Designing an antibody Fv against ribonuclease H

The target is ribonuclease H: MKKIYDIFVDGSSLGNPGAAGGGFIIKNTQGEVLIEKSIPFGIKTNNEAEYMALIEALQYAQNNGIRRIRIFTDSELMYRQLGGKYKVKAPNLKLLYNYTLTLLKRFEKWDIIHIHRNLNKDADRLAKQAAMEVKK

The starting Fv, numbered sequentially along each chain: VH: EVQLVQSGAEVKKPGESLKISCKGSGYSFTGPFIGWVRQMPGKGLEWMGIIFLQYSIIRYSPSFQGQVTISADKSISTAYLQWSSLKASDTAMYYCARSDEEFPELEFWGQGTLVTVSS VL: DIQMTQSPSSLSASVGDRVTITCRASQSVIHKLNWYQQKPGKAPKLLIYADDKLQSGVPSRFSGSGSGTDFTLTISSLQPEDFATYYCQQRIIIPWTFGQGTKVEVK

Computed backbone of the complex, before any changes:
Amino acid sequence: MKKIYDIFVDGSSLGNPGAAGGGFIIKNTQGEVLIEKSIPFGIKTNNEAEYMALIEALQYAQNNGIRRIRIFTDSELMYRQLGGKYKVKAPNLKLLYNYTLTLLKRFEKWDIIHIHRNLNKDADRLAKQAAMEVKK
Amino acid sequence: EVQLVQSGAEVKKPGESLKISCKGSGYSFTGPFIGWVRQMPGKGLEWMGIIFLQYSIIRYSPSFQGQVTISADKSISTAYLQWSSLKASDTAMYYCARSDEEFPELEFWGQGTLVTVSS
Amino acid sequence: DIQMTQSPSSLSASVGDRVTITCRASQSVIHKLNWYQQKPGKAPKLLIYADDKLQSGVPSRFSGSGSGTDFTLTISSLQPEDFATYYCQQRIIIPWTFGQGTKVEVK
């Protein structure tokens, strides 16, 4: 598809590490919601949950023929790591980081934008819902 | 065809307020992002910030955070750059630029608005 | 912030010359290095995006190369309309910083 799609993504962990989940929402640029997903991740750190949520969104987008994306995240660490500013040292996080870069290369166009947490409430809700399901 | 038409040149004094505009035509105004770029006389390009119109999400360069206000009025396909109190150092050319709905790069540029601030 | 440093700041060249302009980032830029051309009194024009991809309508004599921190814009055979100032820009980390520019002047 030639159209750009917006992906709002968030990961949540109830502890670091703790019960974790991710949420993502894909919208067209008119703001219409195409899909919302809430995905439990088991026991993970906050940063792992953030990357895993993005990976789920990218896989969904690719599997549905989406080729051009803008990613909105409230994770400053992930934003700066994917931008090349911060090194990824933790082994588990480095695996997720490298896989994320591999997925991003498959898109014709991609952008990542860091936003304030209060602008990402819907994705945060989905992530927290998934994390709470893990806790049970 | 996407067209960006900016408001005309301004001559102002320090301390005055100013709001300049960037009007889009030809396509839906809500899909792309709109960026603002400053070019001081004889100097290079400086990225000031962006607005993602559908969500009213605004991001500023740290150098411009709190110095200018970026806004938009979707009903008239217009983005704005605003100062509450101009300084002589605000003398510059100001460009708006936008992405296409299908191409997320700054492909389309306005003609620029020259702002001169002097006593 | 990622600083973008261009070399040279200016150069003199003749029609037909091969022109090379470099851009160095203070830290790695992943897939979001752009090149722009600006003529006096005109808005900038996008030439190259995503490090090495040619924008529609841009002549094939323009090419981009490089990765990581070091990037190059090449004009294989300079034409009269190519005398202008050229800017690199990274678009991965806000602020989306520009290089200081490289002016290409007639010799």

All structures and outcomes here are computed predictions, and none has been confirmed by experiment.

Step 1. The predicted binding outlook for heavy-chain R59K+E101Y is negative. In the starting design, our first reference, Arg59 in CDR-H2 hydrogen-bonds to the backbone of target His114, while Glu101 in CDR-H3 only grazes target Lys3, Ile4, Thr29 and Gln30. The variant has no reliable pose, so its contacts cannot be read. Lysine keeps the positive charge but is shorter and lacks arginine's broad hydrogen-bonding head, which may matter here. The bulky new tyrosine could equally be responsible. The reference stays.

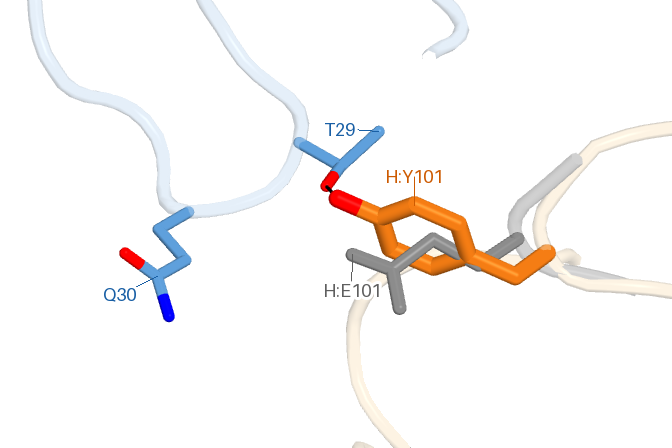
Heavy-chain E101Y beside target Thr29 and Gln30, with the old side chain in gray, the new one in orange and target residues in blue. Throughout, dashed lines are the polar contacts of just the one model drawn; the text goes by what most predictions agree on, which may be fewer bonds.

Step 2. For binding to the target, heavy-chain P104M is predicted to be beneficial. Pro104 in CDR-H3 rests against target Ile4 and Lys109. Methionine keeps those contacts and also reaches target Ile69, Arg70 and Trp110, which lie on strands. A long, flexible, nonpolar side chain probably covers surface that the compact proline ring cannot reach. Remember that arginine and lysine have hydrocarbon stems, so even charged residues offer something to pack against. Met104 enters the reference.

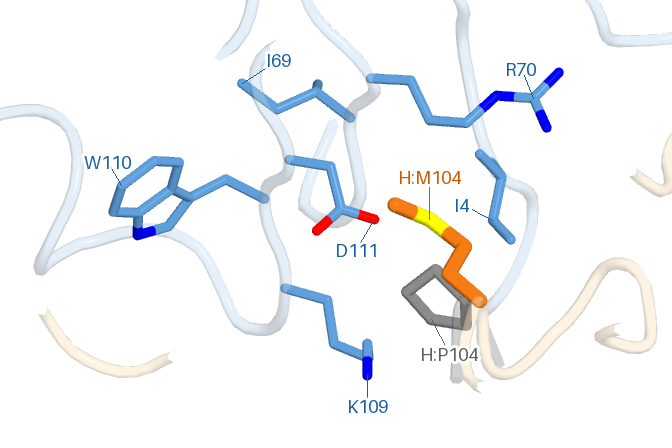
Heavy-chain P104M among target Ile4, Ile69, Arg70, Lys109, Trp110 and Asp111.

Step 3. Introduce light-chain Q27Y+S28L+I94W and what you get is a large decline in predicted binding. In the reference, Gln27 in CDR-L1 lies against target Lys85, and its neighbor Ser28 brushes target Gly83 and Gly84. Ile94 in CDR-L3 makes a backbone hydrogen bond to target Tyr79. All three replacements are larger, and the model can no longer place the binder with confidence. Crowding around this target helix and the loop after it is plausible, but we cannot single out one mutation. None is kept.

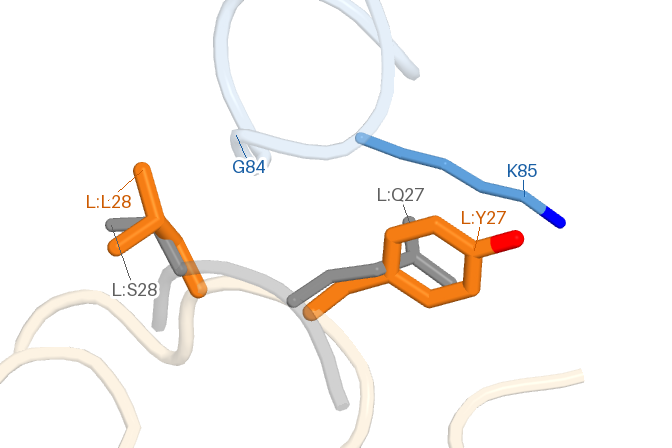
Light-chain Q27Y and S28L near target Gly84 and Lys85.

Step 4. Once heavy-chain Y55E is made, the binder is expected to grip the target far more loosely than the reference does. Tyr55 in CDR-H2 hydrogen-bonds to target Asp6 and packs against Asp6, Phe8, Lys27 and Phe72, all on strands. Tyrosine suits such a mixed patch, offering a ring to the phenylalanines and a hydroxyl to the aspartate. With glutamate, no dependable pose emerges. The likely reason is loss of the ring, perhaps made worse by a negative charge near Asp6. Tyr55 stays.

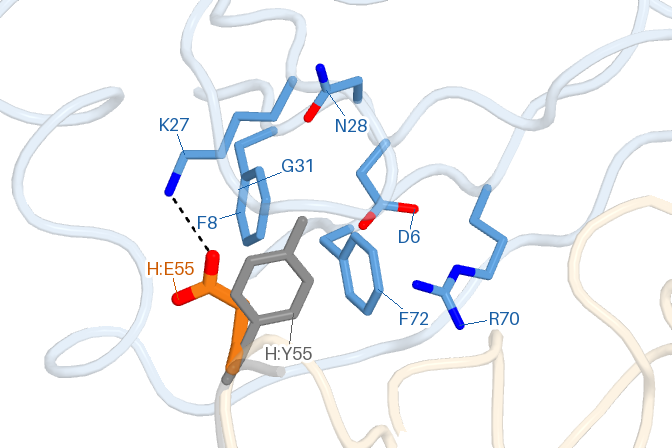
Heavy-chain Y55E with target Asp6, Phe8, Lys27, Arg70 and Phe72 nearby.

Step 5. For light-chain I93L, the predicted binding outlook is positive. Ile93 in CDR-L3 sits against target Tyr79 and Gly83 on a helix. Leucine retains both and adds target Lys85 in the following loop. The two side chains are isomers, so the gain presumably comes from shape: leucine branches farther from the backbone, which seems to bring it within reach of the lysine. Leu93 is carried forward.

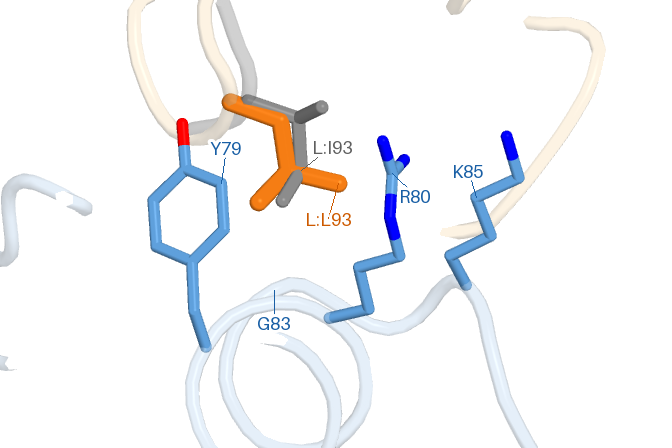
Light-chain I93L beside target Tyr79, Arg80, Gly83 and Lys85.

Step 6. For binding to the target, heavy-chain G31Q+Y55M is predicted to be strongly detrimental. Gly31 in CDR-H1 hydrogen-bonds through its backbone to target Arg70. Glutamine also bonds to Arg70 and adds packing on target Thr29. Met55 still touches target Asp6, Phe8 and Phe72, but it gives up the hydrogen bond to Asp6 and the contact with Lys27. Nearby, heavy-chain Gln54 loses contact with target Gly31. Taken with step 4, this suggests that position 55 needs tyrosine's combination of ring and hydroxyl, although Gln31 may share the cost. The reference is unchanged.

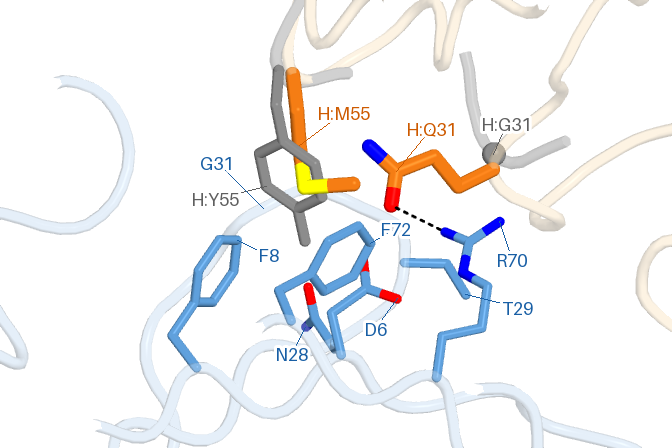
Heavy-chain Y55M and G31Q with target Asp6, Phe8, Thr29, Arg70 and Phe72.

Step 7. Introduce heavy-chain F33L+F103S and the model predicts an improvement in binding. Position 33 in CDR-H1 only skims target Arg70, whether it holds phenylalanine or leucine. Phe103 in CDR-H3 packs against target Lys109, whereas serine makes just faint contact with Ile4 and Lys109. Light-chain Lys32 also trades its salt bridge with target Asp111 for simple packing. These contacts do not explain the gain, and we cannot divide it between the mutations. Both enter the reference.

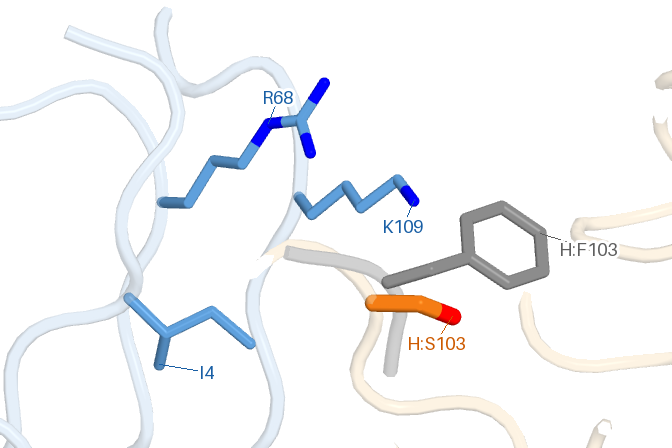
Heavy-chain F103S near target Ile4, Arg68 and Lys109.

Step 8. Once light-chain S28K is made, the binder is expected to hold the target about as tightly as the reference does. Like serine, lysine at this CDR-L1 position hardly touches target Gly83 and Gly84, and its charge finds no partner. A backbone hydrogen bond from heavy-chain Glu102 to target Lys109, present in the current reference, disappears at no evident cost. Position 28 appears to lie at the rim, where a long, flexible side chain can be accommodated. Ser28 is retained.

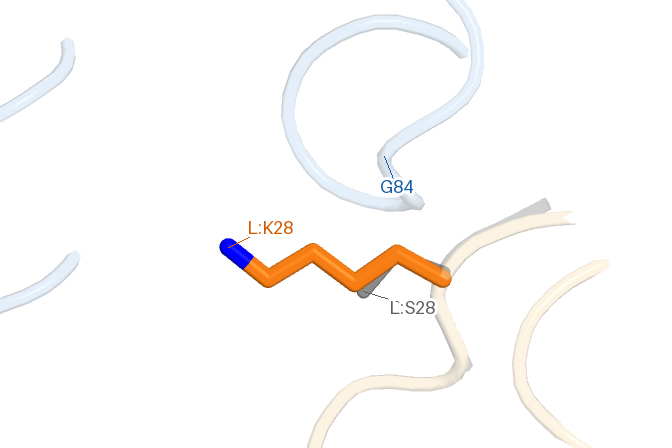
Light-chain S28K near target Gly84.

Step 9. The predicted binding outlook for heavy-chain G31E is negative. Glutamate packs against target Thr29 and hydrogen-bonds to Gln30, but the backbone bond to target Arg70 goes, and no salt bridge replaces it. Farther away, heavy-chain Ile57 loses target Phe8 and Leu119, and heavy-chain Glu102 loses its bond to target Lys109, while light-chain Tyr49 gains contact with that lysine. A side chain at position 31 may therefore shift how the binder sits, in keeping with the disturbance seen alongside glutamine in step 6. New local contacts can cost more than they bring. Gly31 stays.

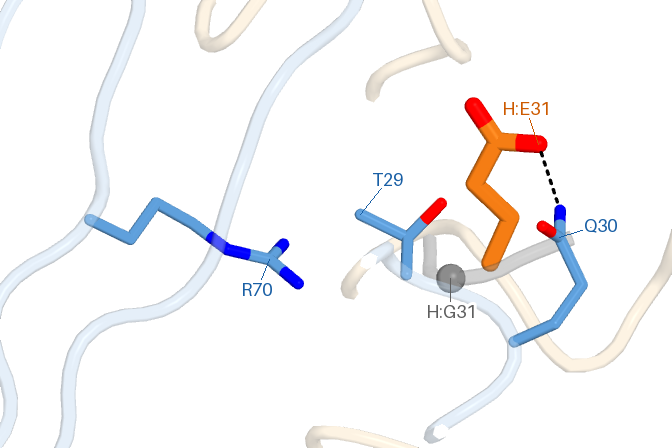
Heavy-chain G31E beside target Thr29, Gln30 and Arg70.

Step 10. For binding to the target, heavy-chain T30W + light-chain I92T is predicted to be neutral. Heavy-chain Thr30 in CDR-H1 by now only brushes target Thr29 and Gln30, and tryptophan packs against both. In CDR-L3, light-chain Ile92 contacts target Gly83 and Trp110, but the smaller, more polar threonine keeps only Gly83. The backbone bond from heavy-chain Glu102 to target Lys109 is again lost. A gain may be offsetting a loss, or neither mutation may matter much. Neither is adopted.

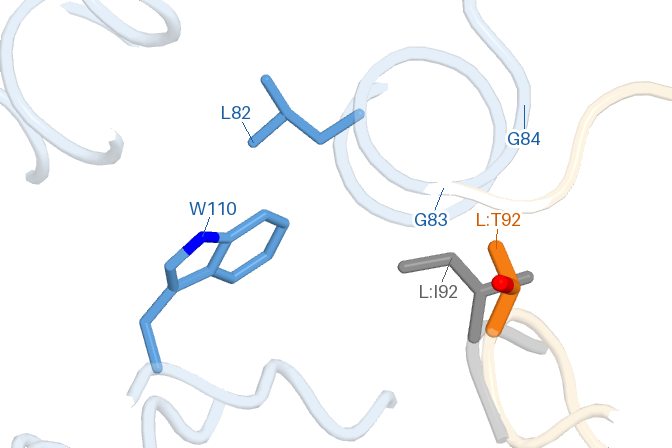
Light-chain I92T with target Leu82, Gly83, Gly84 and Trp110.

Step 11. Introduce heavy-chain S28T+Q54V + light-chain D51A and what you get is better predicted binding. Heavy-chain position 28 in CDR-H1 and light-chain position 51 in CDR-L2 make no lasting target contact before or after. In CDR-H2, Gln54 hydrogen-bonds to the backbone of target Gln30 and packs on Gln30 and Gly31, while valine keeps only the packing on Gln30. Heavy-chain Gly31 and Glu102 lose their backbone bonds to target Arg70 and Lys109. In exchange, heavy-chain Glu105 forms a salt bridge with target Lys109, and light-chain Lys32 recovers its bridge with target Asp111. This charge pairing may account for the gain, though we cannot trace it to any one mutation. All three are carried forward.

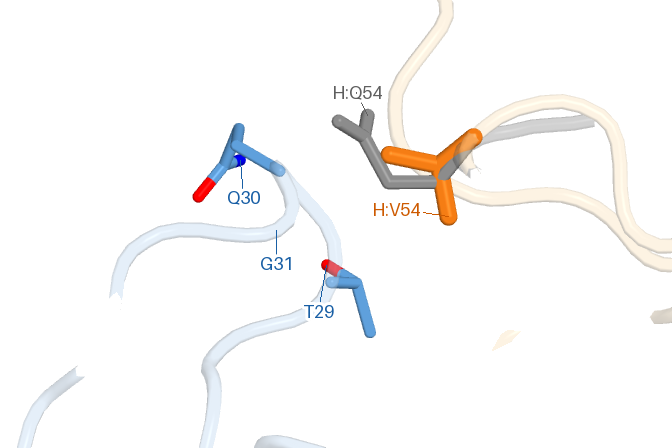
Heavy-chain Q54V against target Thr29, Gln30 and Gly31.

Step 12. Once heavy-chain G31T + light-chain R91Y is made, the binder is expected to grip far more loosely than the reference does. Gly31 now only grazes target Thr29 and Arg70, and threonine packs on Thr29 and hydrogen-bonds to its backbone. In CDR-L3, Arg91 forms a salt bridge with target Asp111, which the uncharged tyrosine scarcely reaches. Heavy-chain Met104 leaves target Ile4 and Lys109 for Ile113, and light-chain Trp96 loses its contact with Ile113. The broken bridge is a plausible cause, but every replacement of Gly31 has also come with a decline, so either mutation may contribute. Both are discarded.

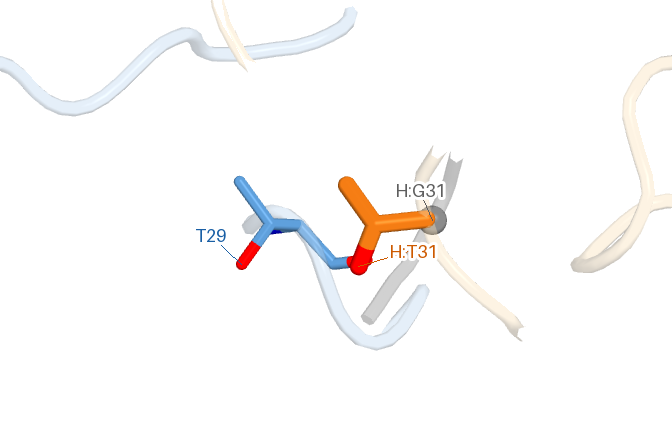
Heavy-chain G31T beside target Thr29.

Step 13. For heavy-chain Y55D+R59F + light-chain S28T, the predicted binding outlook is strongly negative. The model settles on no trustworthy pose. Aspartate removes the Tyr55 ring and would bring a negative charge toward target Asp6, much as glutamate does in step 4. Phenylalanine cannot supply the Arg59 side-chain bond to the backbone of target His114. Light-chain Ser28 only skims target Gly83 and tolerates lysine, so it is the least likely cause. The reference stands.

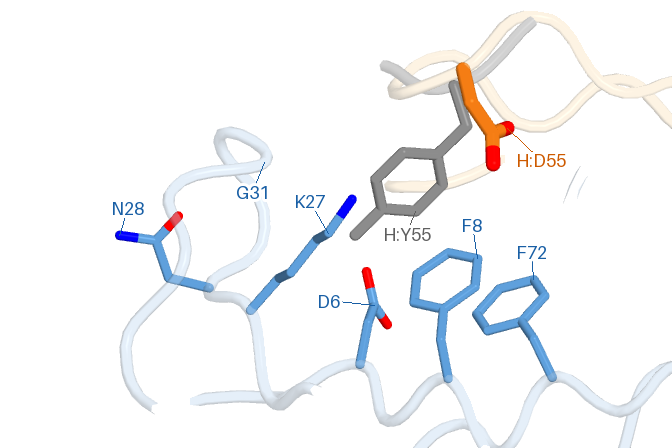
Heavy-chain Y55D, laid onto the earlier design's pose, with target Asp6, Phe8, Lys27 and Phe72.

Step 14. For binding to the target, heavy-chain L33Y + light-chain I30L is predicted to be beneficial. Heavy-chain Tyr33, like leucine before it, only brushes target Arg70. Light-chain position 30 in CDR-L1 packs against target Trp110 as either isoleucine or leucine. The visible change is that heavy-chain Gly31 regains its backbone hydrogen bond to target Arg70. A subtle adjustment of CDR-H1 or a better fit against the tryptophan could be at work, but the contacts do not settle it. Both mutations are kept.

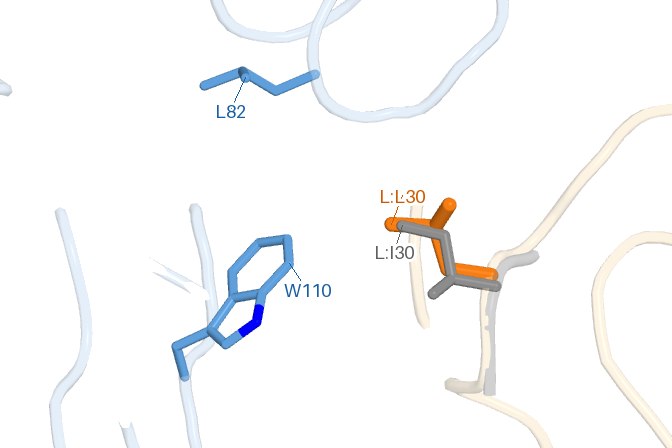
Light-chain I30L beside target Leu82 and Trp110.

The design from step 14 is the best overall, with a confidently modelled interface and far better predicted binding than the start. It carries heavy-chain S28T+F33Y+Q54V+F103S+P104M and light-chain I30L+D51A+I93L.

Its sequence is: VH: EVQLVQSGAEVKKPGESLKISCKGSGYTFTGPYIGWVRQMPGKGLEWMGIIFLVYSIIRYSPSFQGQVTISADKSISTAYLQWSSLKASDTAMYYCARSDEESMELEFWGQGTLVTVSS VL: DIQMTQSPSSLSASVGDRVTITCRASQSVLHKLNWYQQKPGKAPKLLIYAADKLQSGVPSRFSGSGSGTDFTLTISSLQPEDFATYYCQQRILIPWTFGQGTKVEVK

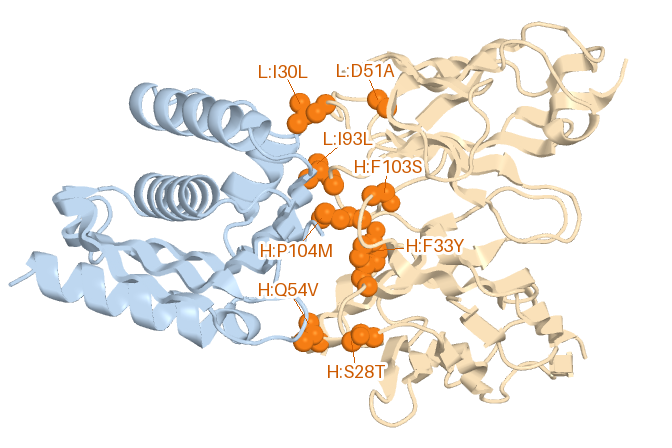
The final complex, with the target in pale blue, the binder in pale orange and side chains that differ from the start as orange spheres.

What does this target want from a binder? In the heavy chain, the predictions favor tyrosine at position 55, bonded to target Asp6 and packed against Phe8 and Phe72, with nonpolar Phe52 and Ile57 covering the neighboring surface. They favor a long, nonpolar methionine at 104, against target Ile4, Arg70 and Lys109, and glycine at 31, whose backbone meets target Arg70. Heavy-chain Arg59, bonded to the backbone of target His114, is worth keeping, although it is never changed alone.

In the light chain, the predictions favor leucine at 93, against target Tyr79, Gly83 and Lys85, and an aliphatic residue at 30, against target Trp110. The best design also pairs charges, setting light-chain Lys32 and Arg91 against target Asp111 and heavy-chain Glu105 against target Lys109.

The predictions argue against replacing heavy-chain Tyr55, particularly with an acid, and against adding a side chain at heavy-chain position 31. With less certainty, because these changes come in combination, they also disfavor removing the charge of light-chain Arg91 or enlarging light-chain positions 27, 28 and 94 together.